Q: The target is a bacterial DUF4160 domain-containing protein, with this sequence: MAKVLREQGFRAVVYPNDHRPAHVHVIEAESEAVFDLHCPGGPPALRENYGFSRQDLRKIETILSRQITDICERWRAIHGAA

The starting antibody Fv, numbered sequentially along each chain, is: VH: EVQLVESGGGLIQPGGSLRLSCAASGLTISDYKMSWVRQAPGKGLEWVSVILYDGRAHYADSVKGRFTISRDNSKNTLYLQMNSLRAEDTAVYYCARLGEGLDSWGQGTLVTVSS VL: DIQMTQSPSSLSASVGDRVTITCQASQDINRTLNWYQQKPGKAPKLLIYDASSLHTGVPSRFSGSGSGTDFTFTISSLQPEDIATYYCQQGLSVPFTFGQGTRLEIK

Predicted complex (target, then binder):
Amino acid sequence: MAKVLREQGFRAVVYPNDHRPAHVHVIEAESEAVFDLHCPGGPPALRENYGFSRQDLRKIETILSRQITDICERWRAIHGAA
Amino acid sequence: EVQLVESGGGLIQPGGSLRLSCAASGLTISDYKMSWVRQAPGKGLEWVSVILYDGRAHYADSVKGRFTISRDNSKNTLYLQMNSLRAEDTAVYYCARLGEGLDSWGQGTLVTVSS
Amino acid sequence: DIQMTQSPSSLSASVGDRVTITCQASQDINRTLNWYQQKPGKAPKLLIYDASSLHTGVPSRFSGSGSGTDFTFTISSLQPEDIATYYCQQGLSVPFTFGQGTRLEIK
């Protein structure tokens, strides 16, 4: 996996072997969420939630939205023009 | 070609323990999130548990603290350890691959919890 | 937890009929809604994922639509082999809840 950000205790990762559509896994402790990125400009959208609260998901969406361009470039660098 | 085969079900008294196995072929179990789903006789489907890529697990409230999902990647096998069994745990237990939905299912193994 | 409510609970139809089953989520689940078919004595089988996408090998007479909280499953022309119980399921957030099922019979 490749770490693409760490902020407010959240860790966002991209798995090289987990291809289209562009997405990111956000991890904190026992919880995980998967967001579709909708590159290049978002908006990120929740695909799967494993234990995050609605408040945490809102924080995560805000973090991802703010950094969406950088995250999409890193996803593309890992997976190519997908 | 994807095949999931459950085993380990049977008749057990309340308070007892069983371990269910799900042997996989045609897929590498560590590449997928894996789930257990159960169905009481004559009833609907109930999600039980999921194991994520890195081994973190989540459970339905009805089984939390009593059931443990795990896997052995070297044997390509998923497990469900069931402790402190109750009559309401009586069901057919299915293992399933979580892809886009639960896209591959075993045929199930029956667990009957009765005095 | 997200509750899923299916309608109707059971349904009788003739071969060739258009059959519609609905599913309502207790909160917005976007398009993360799956449909399963279960024939008597068999394991469930995924038919539709993400509200409208057909799983590989599923006949084109099966379709799904909807987003948010209201979803529809349709069989355009009922065949004898479609006798089964059908379940919707939200796949957005654990616990991944199922509807109570719709039993479909041939008149």
């Amino acid at each position: 996996m490749a770490k693409v950000l760490r902020e407010q205790g959240f860790r966002a990762v991209v798995y090289p072997n987990d291809h289209r559509p562009a997405h990111v896994h956000v991890i904190e402790a026992e919880s995980e969420a998967v967001f579709d990125l909708h590159c290049p400009g978002g908006p990120p959208a929740l695909r799967e939630n494993y234990g995050f609260s609605r408040q945490d998901l809102r924080k995560i969406e805000t973090i991802l939205s703010r950094q969406i361009t950088d995250i999409c470039e890193r996803w593309r660098a890992i997976h190519g023009a997908a | 070609e994807v095949q999931l085969v459950e085993s380990g079900g049977g008749l057990i008294q309340p308070g007892g323990s069983l371990r269910l196995s799900c042997a996989a072929s045609g897929l590498t179990i560590s590449d997928y999130k894996m789930s257990w789903v159960r169905q009481a006789p004559g009833k609907g489907l109930e999600w039980v548990s999921v194991i994520l890529y890195d081994g973190r697990a989540h459970y339905a409230d009805s089984v939390k603290g009593r059931f443990t999902i795990s896997r052995d990647n070297s044997k390509n096998t998923l497990y469900l350890q069931m402790n402190s069994l109750r009559a309401e745990d009586t069901a057919v237990y299915y293992c399933a691959r979580l892809g886009e939905g639960l896209d591959s299912w075993g045929q199930g193994t029956l667990v009957t919890v009765s005095s | 937890d997200i509750q899923m409510t299916q309608s109707p609970s059971s349904l009788s139809a003739s071969v060739g009929d258009r059959v519609t089953i609905t599913c309502q989520a207790s909160q917005d689940i976007n398009r993360t809604l799956n449909w399963y078919q279960q024939k008597p004595g068999k394991a469930p089988k995924l038919l539709i994922y993400d509200a409208s996408s057909l799983h590989t090998g599923v006949p084109s007479r099966f379709s799904g639509s909807g987003s948010g909280t209201d979803f529809t499953f349709t069989i355009s022309s009922l065949q004898p082999e479609d006798i089964a119980t059908y379940y919707c399921q939200q796949g957005l957030s654990v616990p991944f809840t199922f509807g109570q099922g719709t039993r479909l019979e041939i008149k």

A: Every structure and binding outcome here comes from computation rather than measurement.

Q: Rate VL F96W as positive, negative, or null for predicted affinity.

A: Positive, most likely. Position 96, in CDR-L3, lies against target Y50 both before and after the mutation. With the partner unchanged, the likely explanation is that tryptophan's larger ring system covers the tyrosine better. The variant becomes the parent sequence, the best so far and the base for further mutations.

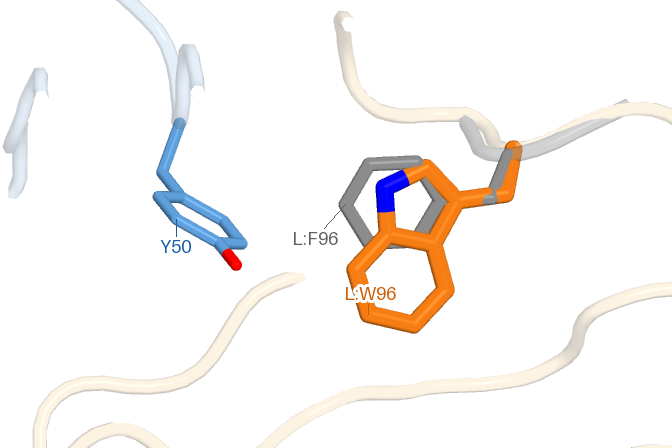
VL F96W beside target Y50, with the old side chain in gray, the new one in orange and target residues in blue. In every panel, a dashed line is a polar contact in that particular model; the text goes by what most predictions agree on, which may be fewer bonds.

Q: Should VH E100M be considered a gain-of-binding variant?

A: No, predicted binding is neutral. The CDR-H3 glutamate has no stable contact with the target, while methionine reaches target R20. That added touch brings no clear benefit, so the parent sequence keeps E100.

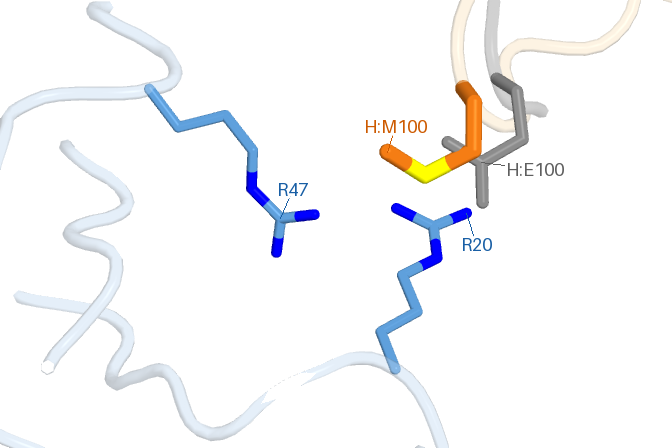
VH E100M with target R20 and R47.

Q: Consider VL S93A. Does it raise, lower, or preserve binding to the target?

A: It is predicted to preserve it. This CDR-L3 serine hydrogen-bonds to target N49, whereas alanine lacks the hydroxyl and only grazes that residue. The bond seems dispensable, perhaps because neighboring VL L92 and V94 hold N49 through backbone hydrogen bonds. Serine stays.

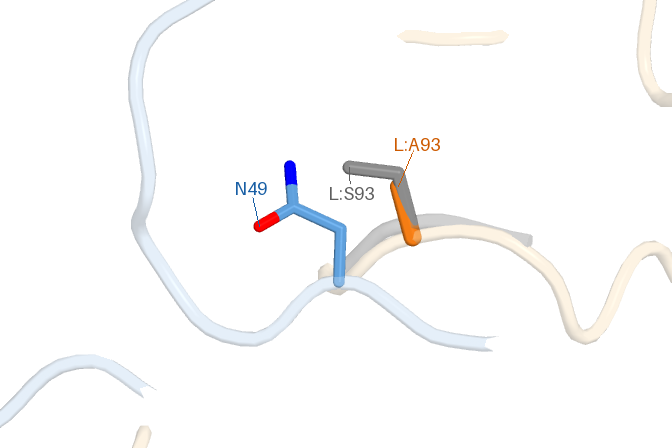
VL S93A with target N49.

Q: What does VH Y53F do to the strength of the complex?

A: Nothing notable in the predictions. The CDR-H2 tyrosine rests against target Y15, and phenylalanine contacts both Y15 and H25. The ring appears to be enough here without its hydroxyl, but there is no gain, and tyrosine remains.

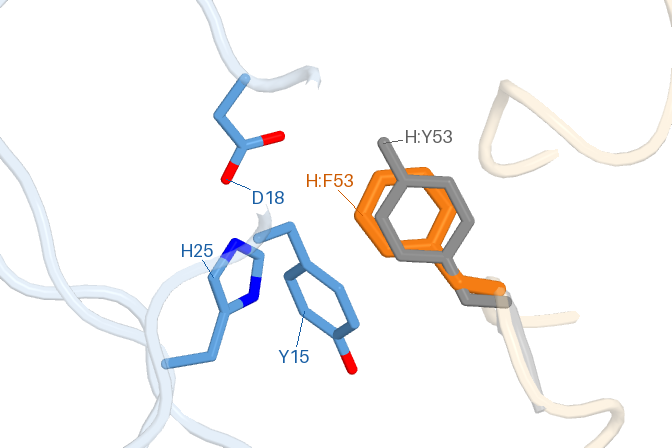
VH Y53F with target Y15, D18 and H25.

Q: How would you rate VH L52Q + VL G91A for affinity?

A: Strongly negative, by prediction. VH L52, in CDR-H2, lies against target E32 and Y50, and glutamine keeps only the Y50 contact. Nearby, VH K33 loses its salt bridge to target E32 and gains a hydrogen bond to Y50. In CDR-L3, VL G91 skims target R47 and E48, while alanine skims only R47.

A polar amide may suit the spot beside Y50 poorly, or the added methyl at VL 91 may disturb its loop. The two effects cannot be separated, and neither mutation is kept.

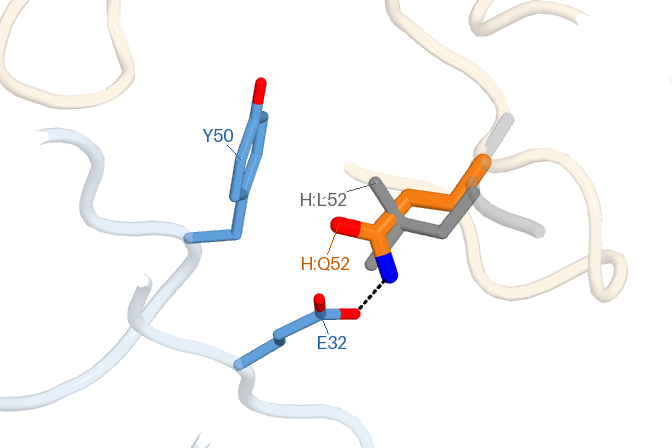
VH L52Q with target E32 and Y50.

Q: Does VL S53N + VL S93D count as a gain-of-binding variant?

A: No, modelled binding is about level. Position 53, in CDR-L2, has no lasting target contact with either residue. Aspartate at 93 retains the hydrogen bond to target N49 and also nestles against it. VL N30 and T32 pick up hydrogen bonds to the backbone of target L46 and R47, respectively. These additions yield no net advantage, so the parent sequence is unchanged.

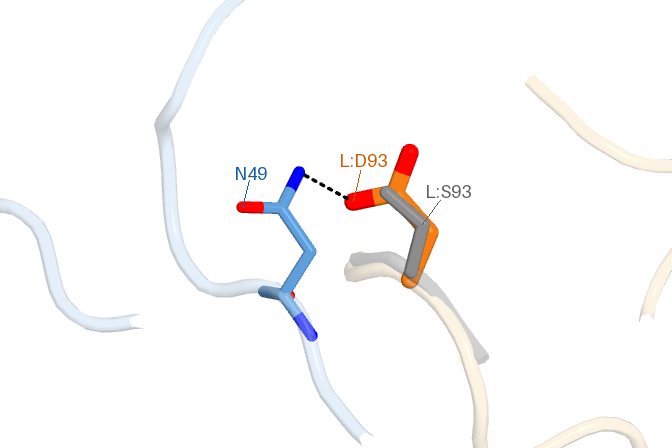
VL S93D with target N49.

Q: Take VH R56V. Is binding raised, lowered, or preserved?

A: Preserved, according to the model. The CDR-H2 arginine contacts target I27 and E30, hydrogen-bonds to the S31 backbone and forms a salt bridge with E32. Valine keeps only the E30 contact, and VH L52 loses touch with target E32 too. Meanwhile, VL N30 and T32 gain hydrogen bonds to the backbone of target L46 and R47. Those may compensate, or the arginine may contribute less than its contacts suggest. R56 is retained.

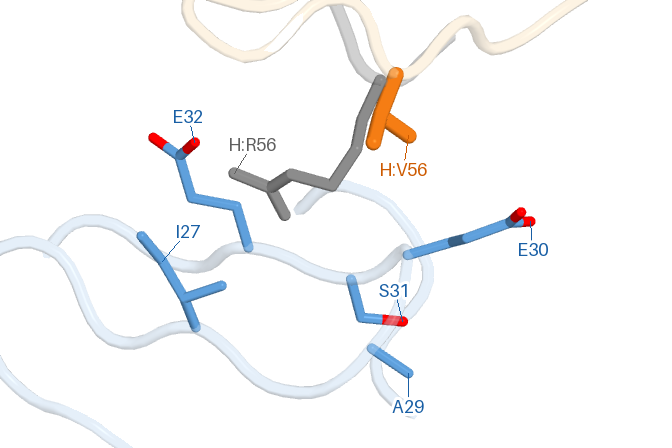
VH R56V with target I27, A29, E30, S31 and E32.

Q: How does VL L92Y + VL V94M affect the strength of the complex?

A: It is predicted to weaken it greatly. In the parent sequence, these CDR-L3 residues both form backbone hydrogen bonds with target N49, while L92 leans on target L46 and R47, and V94 on Y50. The variant cannot be placed reliably on the target, so its contacts are unknown. Larger side chains might disrupt that close backbone pairing, though either mutation could be responsible. Both are dropped.

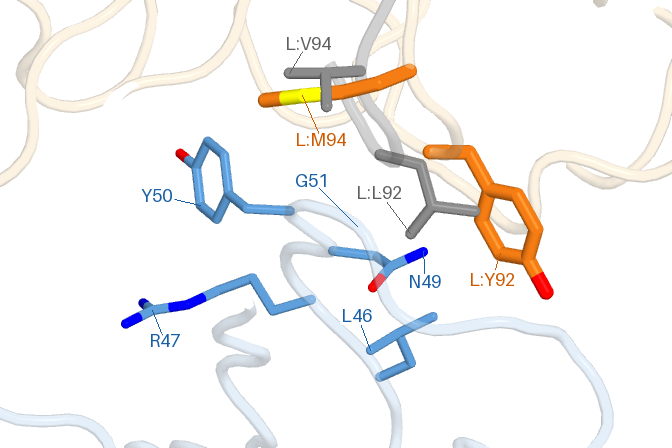
VL L92Y + VL V94M laid onto the parent sequence's pose, with target L46, R47, N49, Y50 and G51.

Q: Rate VL T32S as positive, negative, or null for predicted affinity.

A: Null, most likely. This CDR-L1 threonine only brushes target R47, while serine hydrogen-bonds to its backbone. Such a bond may do little more than replace one with water. The mutation is not carried forward.

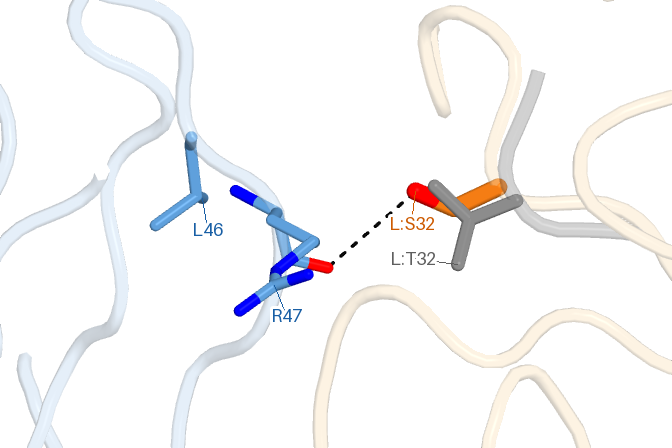
VL T32S with target L46 and R47.

Q: Should VH A57T be considered a gain-of-binding variant?

A: No, binding is expected to be neutral. Alanine in CDR-H2 has only a glancing contact with target E30, and threonine makes no consistent contact. The side chain seems peripheral to the interface, and alanine stays.

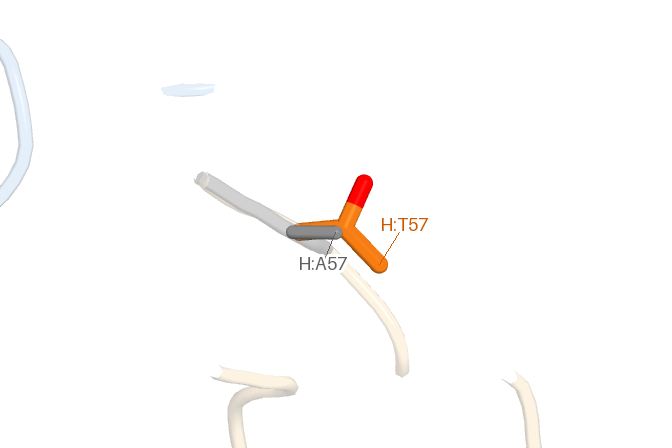
VH A57T, with no target residue close enough to be drawn.

Q: Consider VH L52F. Does it raise, lower, or preserve binding?

A: It sharply lowers predicted binding. Leucine fits against target E32 and Y50, but with phenylalanine the model finds no trustworthy arrangement of the complex. This time the mutation acts alone, which suggests that the space cannot accommodate a broad, rigid ring. The parent sequence keeps leucine.

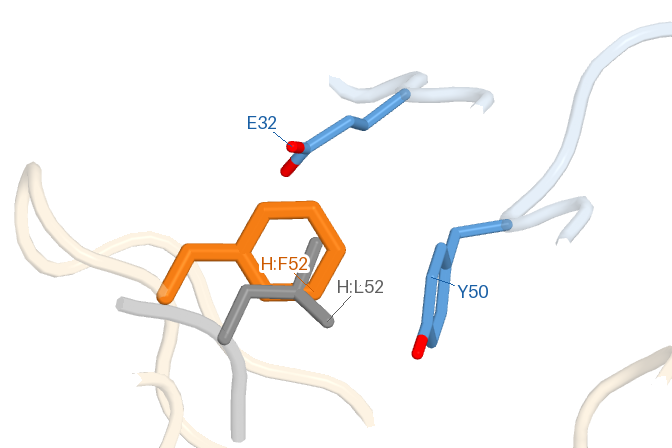
VH L52F with target E32 and Y50.

Q: What does VH G99Y + VL T32I do to the strength of the complex?

A: It strengthens the modelled complex. In CDR-H3, a glycine with no regular target contact becomes a tyrosine lying against target R20. At VL 32, isoleucine turns a faint touch on target R47 into proper packing. VH Y53 also gains packing and a hydrogen bond with target D18, although VH K33 now sits near the like-charged target R20.

Arginine offers a hydrocarbon stem and a flat charged head, so covering these residues with aliphatic or aromatic surface plausibly helps. Neither mutation can be credited alone, and both enter the parent sequence.

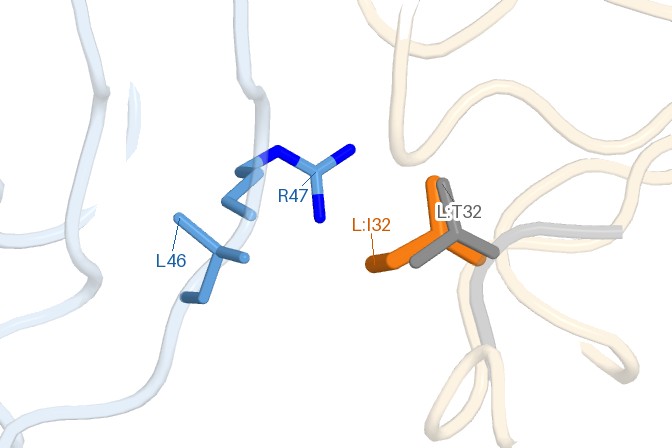
VL T32I with target L46 and R47.

Q: In this new background, is VH E100M positive, negative, or null for affinity?

A: Null again, going by the predictions. Glutamate now contacts target R20, and methionine contacts both R20 and R47. Neither the negative charge nor the extra nonpolar contact appears decisive, so E100 remains.

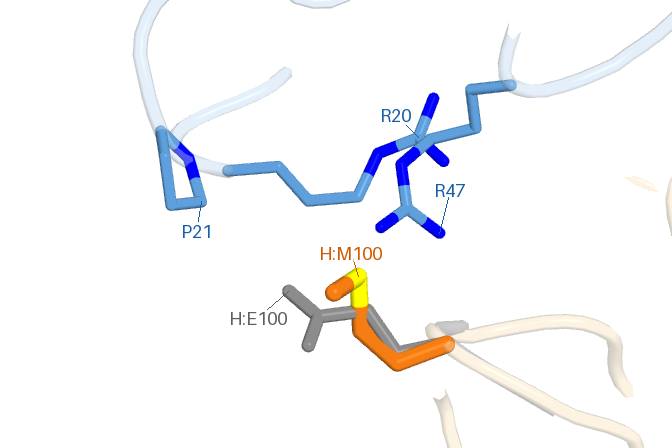
VH E100M with target R20, P21 and R47.

Q: Is VH D31S a gain-of-binding variant?

A: No, computed binding is much the same. The CDR-H1 aspartate just reaches target N17, and serine has no persistent contact. VH Y53 also stops packing against target D18. Both contacts seem marginal, and the mutation is set aside.

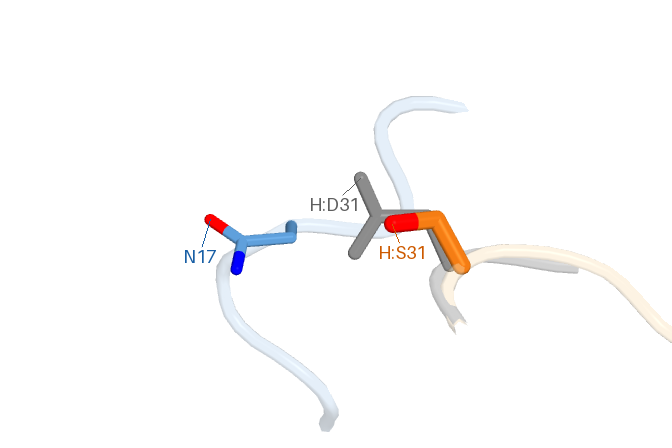
VH D31S with target N17.

Q: Does VL R31K raise, lower, or preserve binding?

A: The prediction is that it preserves it. Neither residue holds a steady target contact from this CDR-L1 position, and the positive charge is conserved. Elsewhere, VH K33 is no longer close to target R20, VH Y53 loses its packing with target D18, and VH R56 loses a hydrogen bond to the target E30 backbone. These shifts have no clear net effect, and arginine stays.

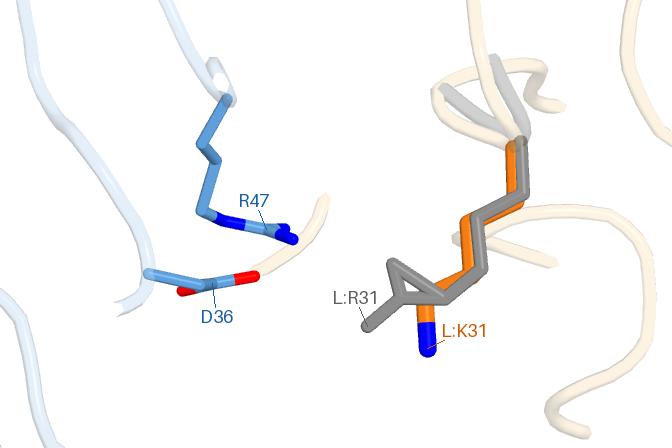
VL R31K with target D36 and R47.

Q: What does VH L52M do to the strength of the complex?

A: Nothing notable is predicted. Methionine keeps leucine's contact with target Y50 and gives up the one with E32. Glutamine showed the same pattern in the round that fared far worse, so losing that E32 contact is unlikely to explain the earlier drop. Methionine is nonpolar like leucine and more pliable than phenylalanine, which may be why it is tolerated. L52 is retained.

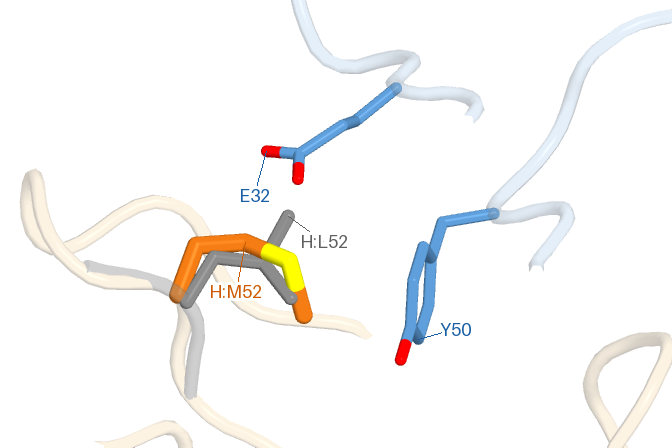
VH L52M with target E32 and Y50.

Q: Rate VH K33R as positive, negative, or null for predicted affinity.

A: Positive, most likely. The CDR-H1 lysine forms salt bridges with target E32 and E48 and rests against Y50. Arginine keeps the E48 bridge, gives up the E32 bridge and hydrogen-bonds to Y50. Both sit near the positive charge of target R20. VH Y99 gains hydrogen bonds to the backbone of target H19 and R20, while VL S93 loses its bond to target N49.

Arginine's broad guanidinium group may link E48 and Y50 more effectively, and part of the benefit may come through VH Y99. The mutation joins the parent sequence.

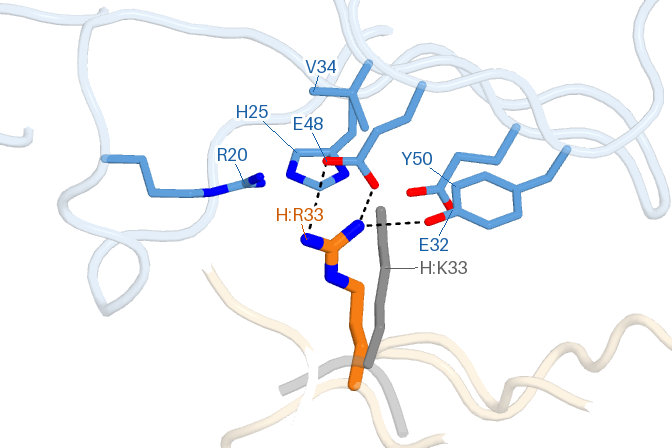
VH K33R with target R20, H25, E32, V34, E48 and Y50.

Q: Should VH V50W + VH H58L be considered a gain-of-binding variant?

A: No, it is predicted to lose a great deal of binding. Both original CDR-H2 residues press against target Y50, and H58 also hydrogen-bonds to the target E30 backbone. The variant has no dependable modelled placement. Tryptophan may overfill the space around the tyrosine, and leucine cannot make histidine's side-chain hydrogen bond, but their shares in the loss are unknown. Neither is adopted.

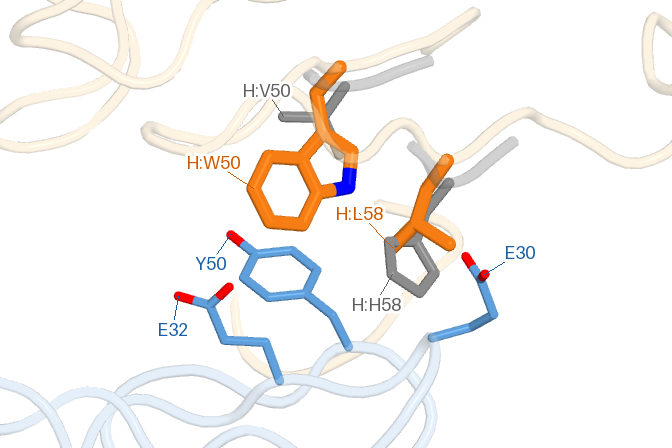
VH V50W + VH H58L with target E30, E32 and Y50.

Q: Which design comes out best overall?

A: The one carrying VH K33R + VH G99Y + VL T32I + VL F96W. It is predicted to bind far better than the starting Fv, with a confidently modelled interface. Its sequence is: VH: EVQLVESGGGLIQPGGSLRLSCAASGLTISDYRMSWVRQAPGKGLEWVSVILYDGRAHYADSVKGRFTISRDNSKNTLYLQMNSLRAEDTAVYYCARLYEGLDSWGQGTLVTVSS VL: DIQMTQSPSSLSASVGDRVTITCQASQDINRILNWYQQKPGKAPKLLIYDASSLHTGVPSRFSGSGSGTDFTFTISSLQPEDIATYYCQQGLSVPWTFGQGTRLEIK

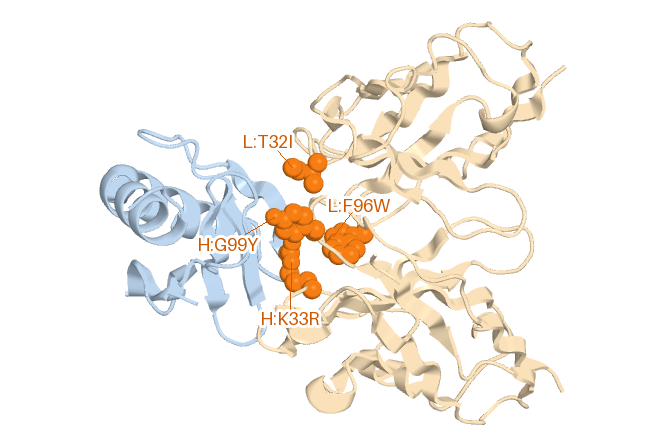
The whole final complex, with the target in pale blue, the binder in pale orange and side chains that differ from the start as orange spheres.

Q: What does this target want from a binder?

A: The predictions favor a close fit around target Y50, built from VH V50, L52 and H58 with VL V94 and W96. Tryptophan is preferred to phenylalanine at VL 96, while VH 52 suits a nonpolar, non-aromatic residue such as leucine or methionine. At VH 33, arginine is favored, pairing with target E48 and hydrogen-bonding to Y50.

Alongside, VL L92 and V94 pair with the backbone of target N49. Tyrosine at VH 99 and isoleucine at VL 32, favored as a pair, cover target R20 and R47. In the final model, VL D50 also forms a salt bridge with target R47, and VL R31 forms one with target D36.

The predictions argue against phenylalanine at VH 52 and against the combinations VH L52Q + VL G91A, VL L92Y + VL V94M and VH V50W + VH H58L. They tolerate the substitutions tried at VH 31, 53, 56, 57 and 100 and at VL 31, 53 and 93, but adding contacts at these positions brings no clear predicted gain.